The binder covers a patch of the bacterial large ribosomal subunit protein uL23 made of several strands, their neighboring loops and a small part of a helix. Lysines and arginines are plentiful on this surface, interspersed with nonpolar and uncharged polar side chains.

Target sequence: MKQVIKAPLITEKNTYHNAAGVYVFEVDLKSSKTEVKAAVEKNFKVKVDSVRTSVCRGHSKQTKFGLTKVAYWKKAYVKLAEGEKIALFEGV

Starting minibinder, 86 residues: GPYEENLYEVVAIIVDDNNKDHPVAVEYVKSIEEVLPMAKRLGDEQAEKYPKYANDIIFEVVHKGKYVNFSREDLEDMGPESLVFQ

Computed backbone of the complex, before any changes:
């Protein structure tokens, strides 16, 4: 069974998104926007308005054959419905 | 040829059940306006060839040594402005 939400991405750059109701997560590379929406709604008990994703290129990896392999990962931008918040992203 | 560095290389990649990436198709286009239509064509072709992985197709587009990555699903939300090479 695939874990859709891997981690919240809480960075200084992403803080601007939280003011606009957008929360950023690392998600499973094979997850769909629909799966991300469902997982966020379930895990955080919030209503999600929309999801956008992007694929990110990770650091190359050395293999035993001397080849460098690129590791891809997925970032999800989750816009919550008006009035919804996720406390984990809220600063003190 | 002498124009190859100006081309956009569009690579379709299947992510398998073990999360390994497999480049399965490559095409070249001459302008940025052709990139997303080509990615859609390659994605549709690879999804037909490999129906099990139709939702596990991602792309890497390379231009002048810089790249942009996106999924087949991301195409639904993309226009040329989405292609920010890094």
């Amino acid at each position: 069974m695939k874990q859709v939400i891997k981690a919240p991405l809480i960075t200084e750059k992403n803080t601007y998104h939280n003011a606009a109701g957008v929360y950023v997560f690392e998600v499973d590379l094979k997850s769909s926007k629909t799966e991300v929406k469902a997982a966020v709604e379930k895990n955080f008990k919030v209503k999600v308005d929309s999801v956008r994703t992007s694929v990110c290129r990770g650091h190359s990896k050395q293999t035993k054959f001397g080849l460098t392999k690129v590791a891809y990962w997925k970032k999800a931008y989750v816009k919550l419905a008006e009035g919804e918040k996720i406390a984990l992203f809220e600063g003190v | 040829g002498p124009y190859e560095e100006n081309l956009y290389e569009v690579v379709a990649i299947i992510v398998d059940d073990n999360n390994k990436d497999h480049p399965v198709a490559v095409e070249y286009v001459k302008s940025i306006e052709e990139v997303l239509p080509m990615a859609k064509r390659l994605g549709d072709e690879q999804a037909e060839k490999y129906p099990k992985y139709a939702n596990d197709i991602i792309f890497e587009v390379v231009h002048k040594g810089k790249y942009v990555n996106f999924s087949r699903e991301d195409l639904e939300d993309m226009g040329p402005e989405s292609l920010v090479f890094q």

None of these binders has been made or assayed, and all structures and binding effects are predictions. Each variant is built from, and compared with, the best design so far, called the template.

## Ile58Val and Ser71Arg

Ile58, on the binder's third strand, rests against target Val55 and Tyr72. Ser71, on the fourth, grazes target Thr53, Val55 and Lys74. With Ile58Val and Ser71Arg, the binder is predicted to bind far less tightly. No reliable bound arrangement emerges, and the template stands. Reduced nonpolar contact or a positive charge near target Lys74 could be responsible.

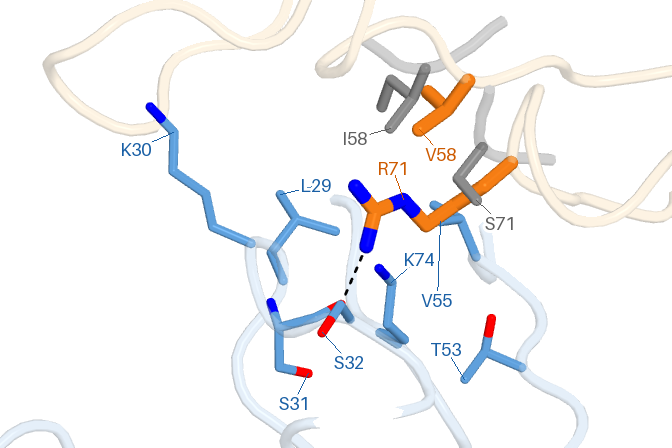
Ile58Val and Ser71Arg near target Thr53, Val55 and Lys74, with old side chains gray, new ones orange and target residues blue. In every panel, a dashed line is a polar contact in that particular model; the description keeps to bonds found in a majority of the models.

## Asp17Leu

Asp17, in a binder loop, forms a salt bridge with target Lys30. In the modeled complex, the Asp17Leu variant binds less favorably than the template and is dropped. Leucine finds no lasting partner, and binder Val15 stops packing against Lys30. These losses probably outweigh a new salt bridge between binder Glu76 and target Lys33.

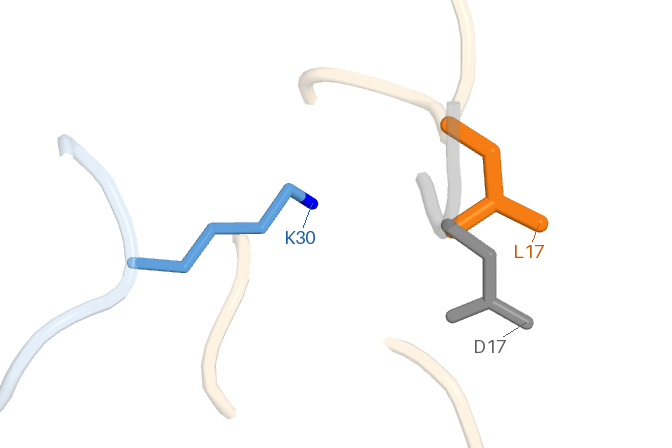
Asp17Leu beside target Lys30.

## Glu73Asp and Asp74Gln

On the binder's second helix, Glu73 lies against target Ser32 and Lys33, sharing backbone hydrogen bonds with the latter, while Asp74 hydrogen-bonds to target Thr53. Modeled together, Glu73Asp and Asp74Gln appear to impair binding severely. The binder cannot be placed with confidence, and the pair is set aside. Either substitution might disturb the helix's polar contacts.

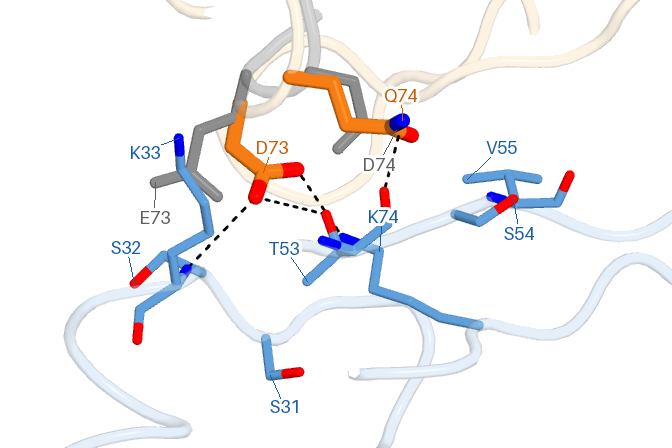
Glu73Asp and Asp74Gln with target Ser32, Lys33 and Thr53.

## Glu73Asp and Ser82Asp

Binder Glu73, against target Ser32 and Lys33, is shortened again, now alongside a substitution at Ser82, a loop residue with no stable target contact. In the Glu73Asp and Ser82Asp variant, predicted recognition of the target is better, and both substitutions enter the template.

Asp73 keeps the old contacts and adds a salt bridge to Lys33, Asp82 pairs with target Arg52, and binder Asp77 settles against Lys33. Better pairing of acids with this basic surface is the likely reason, though neither substitution can be credited alone. The result also points to Asp74Gln as the liability in the preceding variant.

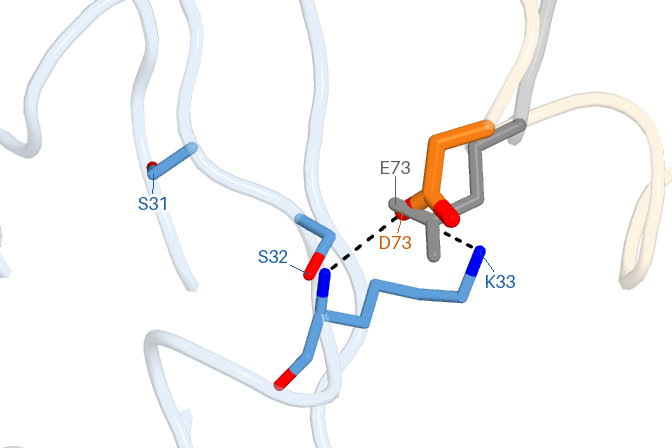
Glu73Asp beside target Ser31, Ser32 and Lys33.

## Asn19Tyr

Asn19, on the binder's second strand, only brushes target Lys30. All told, the Asn19Tyr variant is expected to bind much more weakly, and the template is retained. The model yields no dependable complex, and the slight original contact does not explain so large a loss.

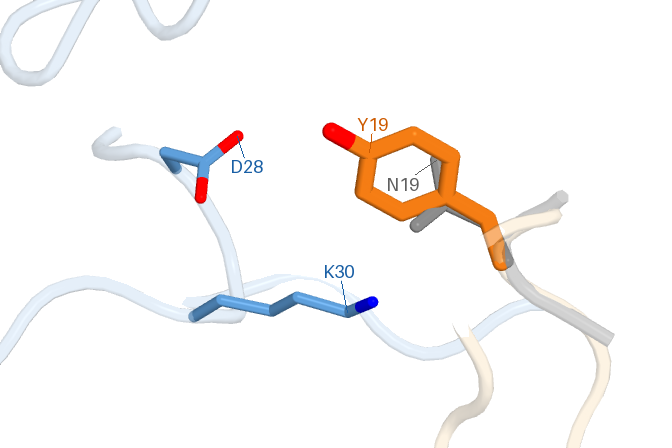
Asn19Tyr near target Asp28 and Lys30.

## Asp74Met and Asp82Glu

Binder Asp74 touches and hydrogen-bonds to target Thr53, and binder Asp82 pairs with target Arg52. With Asp74Met and Asp82Glu, computed binding is far less tight, and neither is kept. The binder's placement becomes uncertain. Glutamate preserves the charge at position 82, whereas methionine is a poor hydrogen-bond partner, so suspicion again falls on position 74.

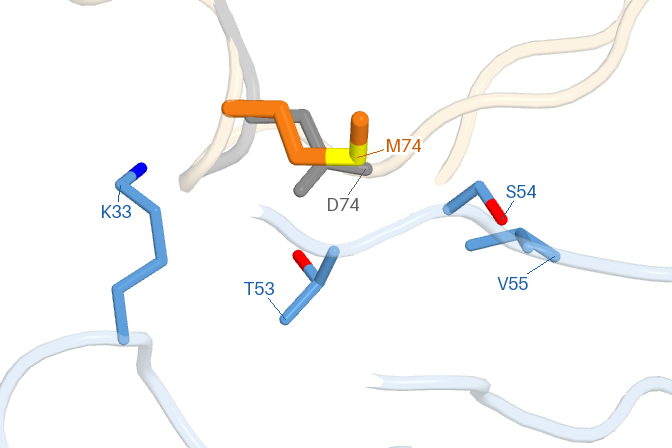
Asp74Met, overlaid on the template's pose, with target Lys33, Thr53 and Val55.

## Asn69Tyr

Asn69, on the binder's fourth strand, nestles against target Val55 and Tyr72. In the computed complex, the Asn69Tyr variant binds far less favorably than the template and is discarded. No clear binding mode remains, perhaps because an aromatic ring is too bulky for this space.

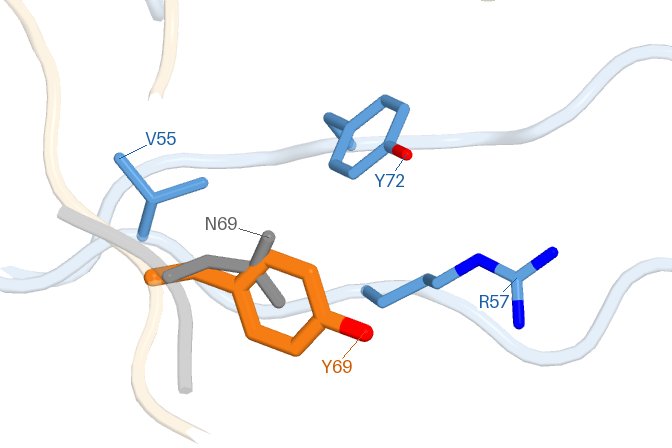
Asn69Tyr among target Val55, Arg57 and Tyr72.

## Asp77Asn

Asp77, on the binder's second helix, leans on target Lys33, forms a salt bridge with it and shares a backbone hydrogen bond with target Arg52. The substitution modeled here is Asp77Asn, and it appears to impair binding, so aspartate stays. Asparagine retains only a glancing contact with Lys33. Since the two side chains are nearly the same size, the negative charge is probably what matters.

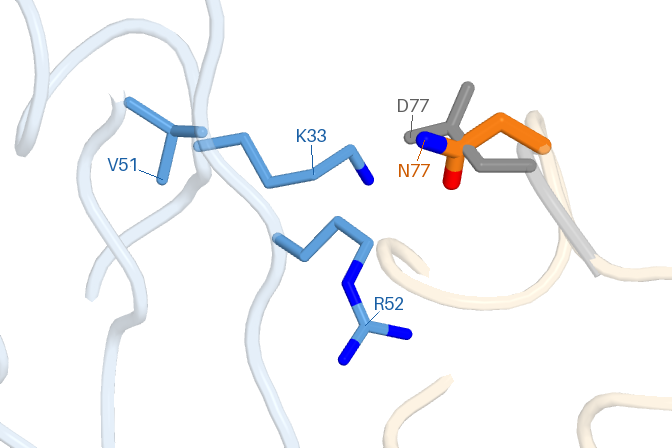
Asp77Asn with target Lys33, Val51 and Arg52.

## Glu4Tyr and Asp21Pro

Glu4, in a binder loop, has no regular partner on the target, while Asp21, on the second strand, lies against target Tyr72. In the Glu4Tyr and Asp21Pro variant, computed recognition is better, and this becomes the template.

Tyr4 likewise makes no lasting contact, and Pro21 still meets Tyr72. Binder Val15 loses its backbone hydrogen bond to target Lys30, and binder Asp73 its salt bridge to target Lys33. Proline's nonpolar ring may suit an aromatic neighbor, but the contacts neither explain the gain nor assign it to one substitution.

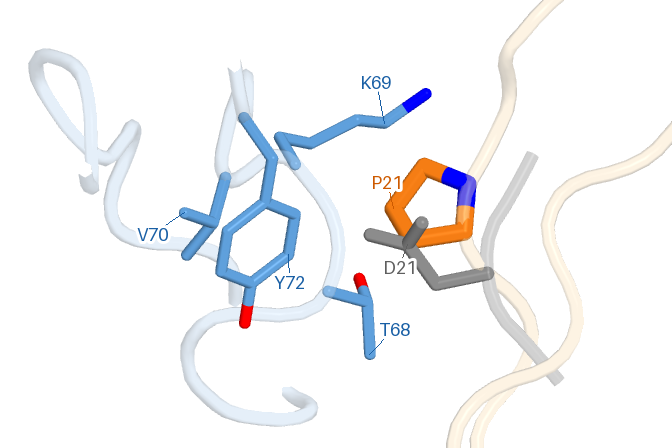
Asp21Pro near target Lys69, Val70 and Tyr72.

## Asp16Ala and Glu60Asp

Asp16, on the binder's first strand, makes a backbone hydrogen bond to target Lys30. Glu60, on the third, forms a salt bridge with target Arg57 and a hydrogen bond with target Tyr72. Overall, the Asp16Ala and Glu60Asp variant is predicted to bind about as strongly, and the template is unchanged.

Ala16 keeps the backbone bond, which needs no particular side chain. Asp60 holds Arg57 but loses the bond to Tyr72, and binder Asp73 regains packing against target Lys33. The preserved charge pair may be enough to sustain the interface.

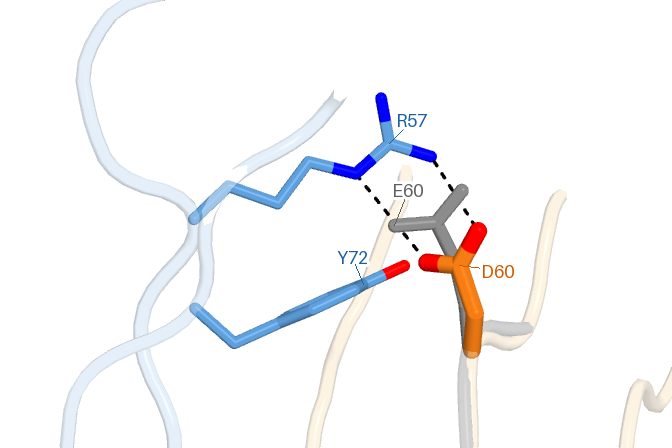
Glu60Asp with target Arg57 and Tyr72.

## Asp16Glu and Asn69Asp

Binder Asp16 bonds through its backbone to target Lys30, and binder Asn69 contacts target Val55 and Tyr72. With Asp16Glu and Asn69Asp, the binder is expected to bind far less tightly, and the pair is rejected. No trustworthy pose is found. Burying a charge against nonpolar Val55 is a plausible cause, although Glu16 may contribute.

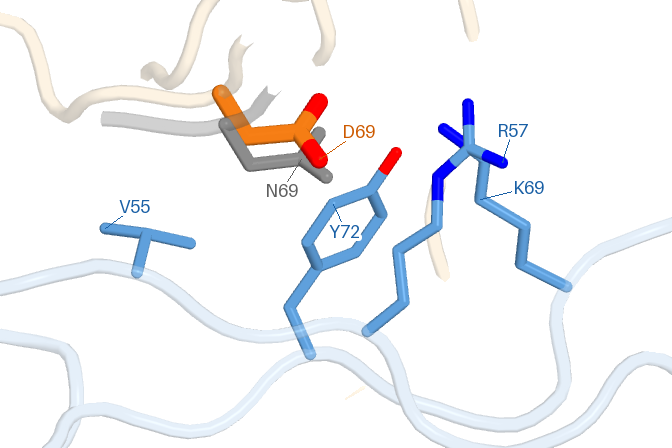
Asn69Asp near target Val55, Arg57 and Tyr72.

## Ile58Trp

Binder Ile58 makes nonpolar contact with target Val55 and Tyr72. When modeled with the target, the Ile58Trp variant binds far less favorably, so isoleucine remains. The complex is left ill defined, suggesting that the large indole cannot fit where the compact, branched side chain does.

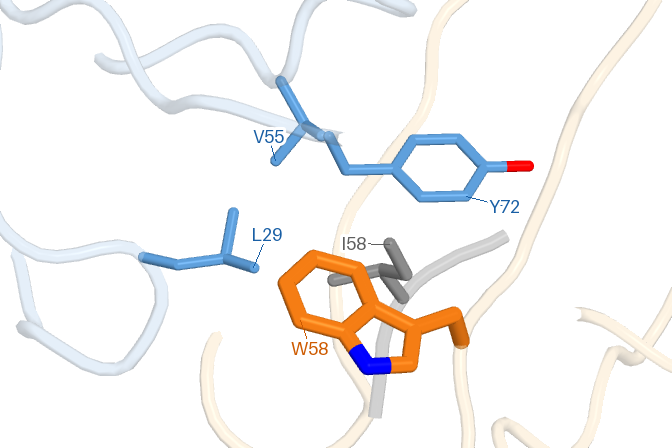
Ile58Trp among target Leu29, Val55 and Tyr72.

## Phe70Asp

Phe70, on the binder's fourth strand, makes only marginal contact with target Val55. Here the modeled substitution is Phe70Asp, which appears to impair binding greatly and is not adopted. The binder has no well-defined position, a result the contact alone does not explain. The ring may support the binder's own fold, and aspartate is generally a poor strand former.

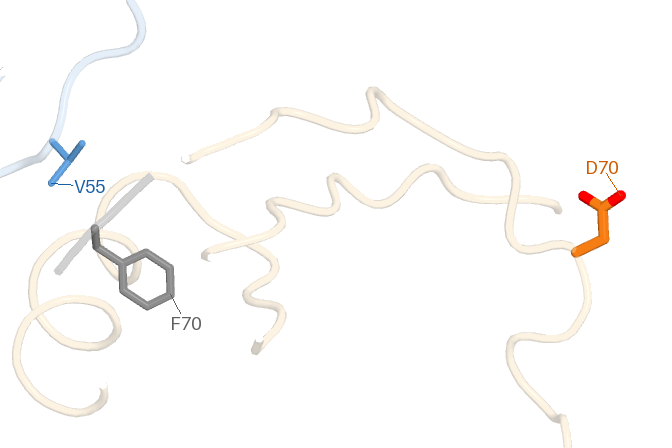
Phe70Asp, superimposed on the template's pose, beside target Val55.

## Asn69Ala and Asp73Glu

Binder Asn69 sits against target Val55 and Tyr72, while binder Asp73 touches target Ser32 and shares backbone hydrogen bonds with target Lys33. In the Asn69Ala and Asp73Glu variant, predicted recognition is essentially unchanged, and the template stays.

Ala69 leaves Tyr72 but still touches Val55, adding a hydrogen bond between their backbones. Glu73 lies against Ser32 and Lys33 and still bonds to the lysine's backbone. Elsewhere in the binder, Glu60 packs against Tyr72, Tyr67 bonds to the backbone of target Arg57, and Glu76 loses its salt bridge to Lys33. Gains and losses seem to cancel.

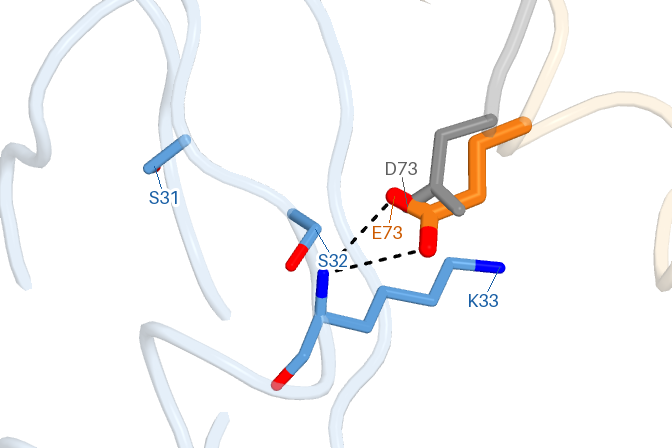
Asp73Glu with target Ser31, Ser32 and Lys33.

## Ile58Met and Asp74Gln

Binder Ile58 meets target Val55 and Tyr72, and binder Asp74 touches and hydrogen-bonds to target Thr53. Taken together, Ile58Met and Asp74Gln are computed to make binding much weaker, and neither is carried forward. No convincing complex forms. The effects cannot be separated, but every variant altering either position has fared badly, suggesting that both need a close fit.

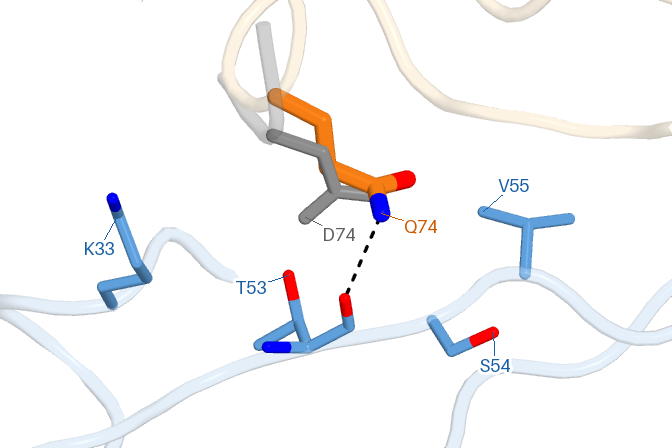
Asp74Gln near target Lys33, Thr53 and Val55.

## Asn19Tyr on the current template

In the template that now carries Tyr4 and Pro21, binder Asn19 lightly touches target Asp28 and Lys30. With Asn19Tyr, the binder is predicted to bind more tightly, and the substitution is kept.

Tyr19 hydrogen-bonds to Asp28 and spreads across target Asp28, Leu29 and Lys30. Binder Val15 recovers its backbone bond to Lys30, while binder Asp17 loses its salt bridge there. A broad ring with a polar tip plausibly suits this loop. The same substitution fared very poorly before Glu4Tyr and Asp21Pro, so its effect appears to depend on them, perhaps because nearby Pro21 repositions the strand.

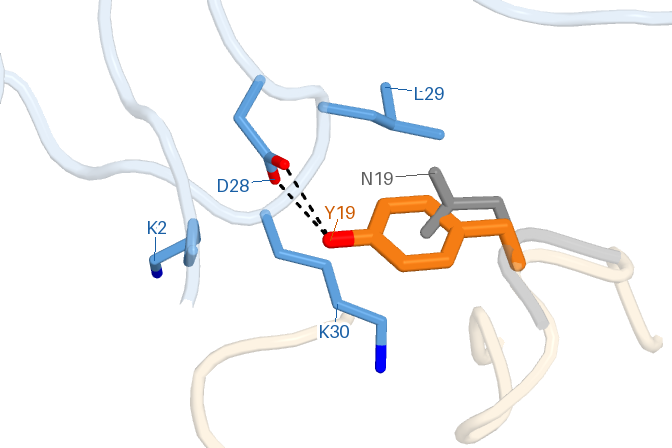
Asn19Tyr with target Asp28, Leu29 and Lys30.

## What the target favors

The best design combines Glu4Tyr, Asn19Tyr, Asp21Pro, Glu73Asp and Ser82Asp. It is predicted to bind far better than the starting design, through a confidently modeled interface.

Final sequence: GPYYENLYEVVAIIVDDNYKPHPVAVEYVKSIEEVLPMAKRLGDEQAEKYPKYANDIIFEVVHKGKYVNFSRDDLEDMGPEDLVFQ

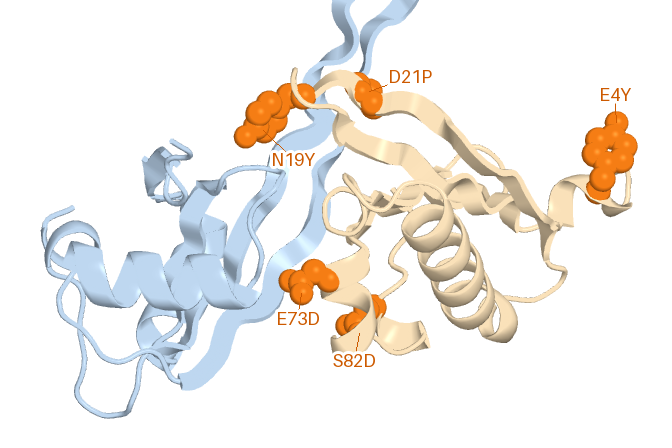
The final complex, with the target pale blue, the binder pale orange and side chains that differ from the start as orange spheres.

The predictions favor compact, uncharged side chains against target Val55 and Tyr72: isoleucine at binder position 58 and asparagine or alanine at 69, with Ile13 and Pro21 also meeting the tyrosine. Binder Val15 and Tyr19 cover the target loop around Leu29, although Tyr19 helps only in the design carrying Tyr4 and Pro21.

Around these contacts, they favor binder acids facing target bases: Asp56 at Lys30, glutamate or aspartate at position 60 facing Arg57, Asp73, Glu76 and Asp77 around Lys33, and Asp82 at Arg52. Binder Asp74 is best left bonded to target Thr53. The modeled outcomes argue against large rings at binder positions 58 and 69, aspartate at 70 and probably at 69, leucine at 17, and neutralizing Asp77.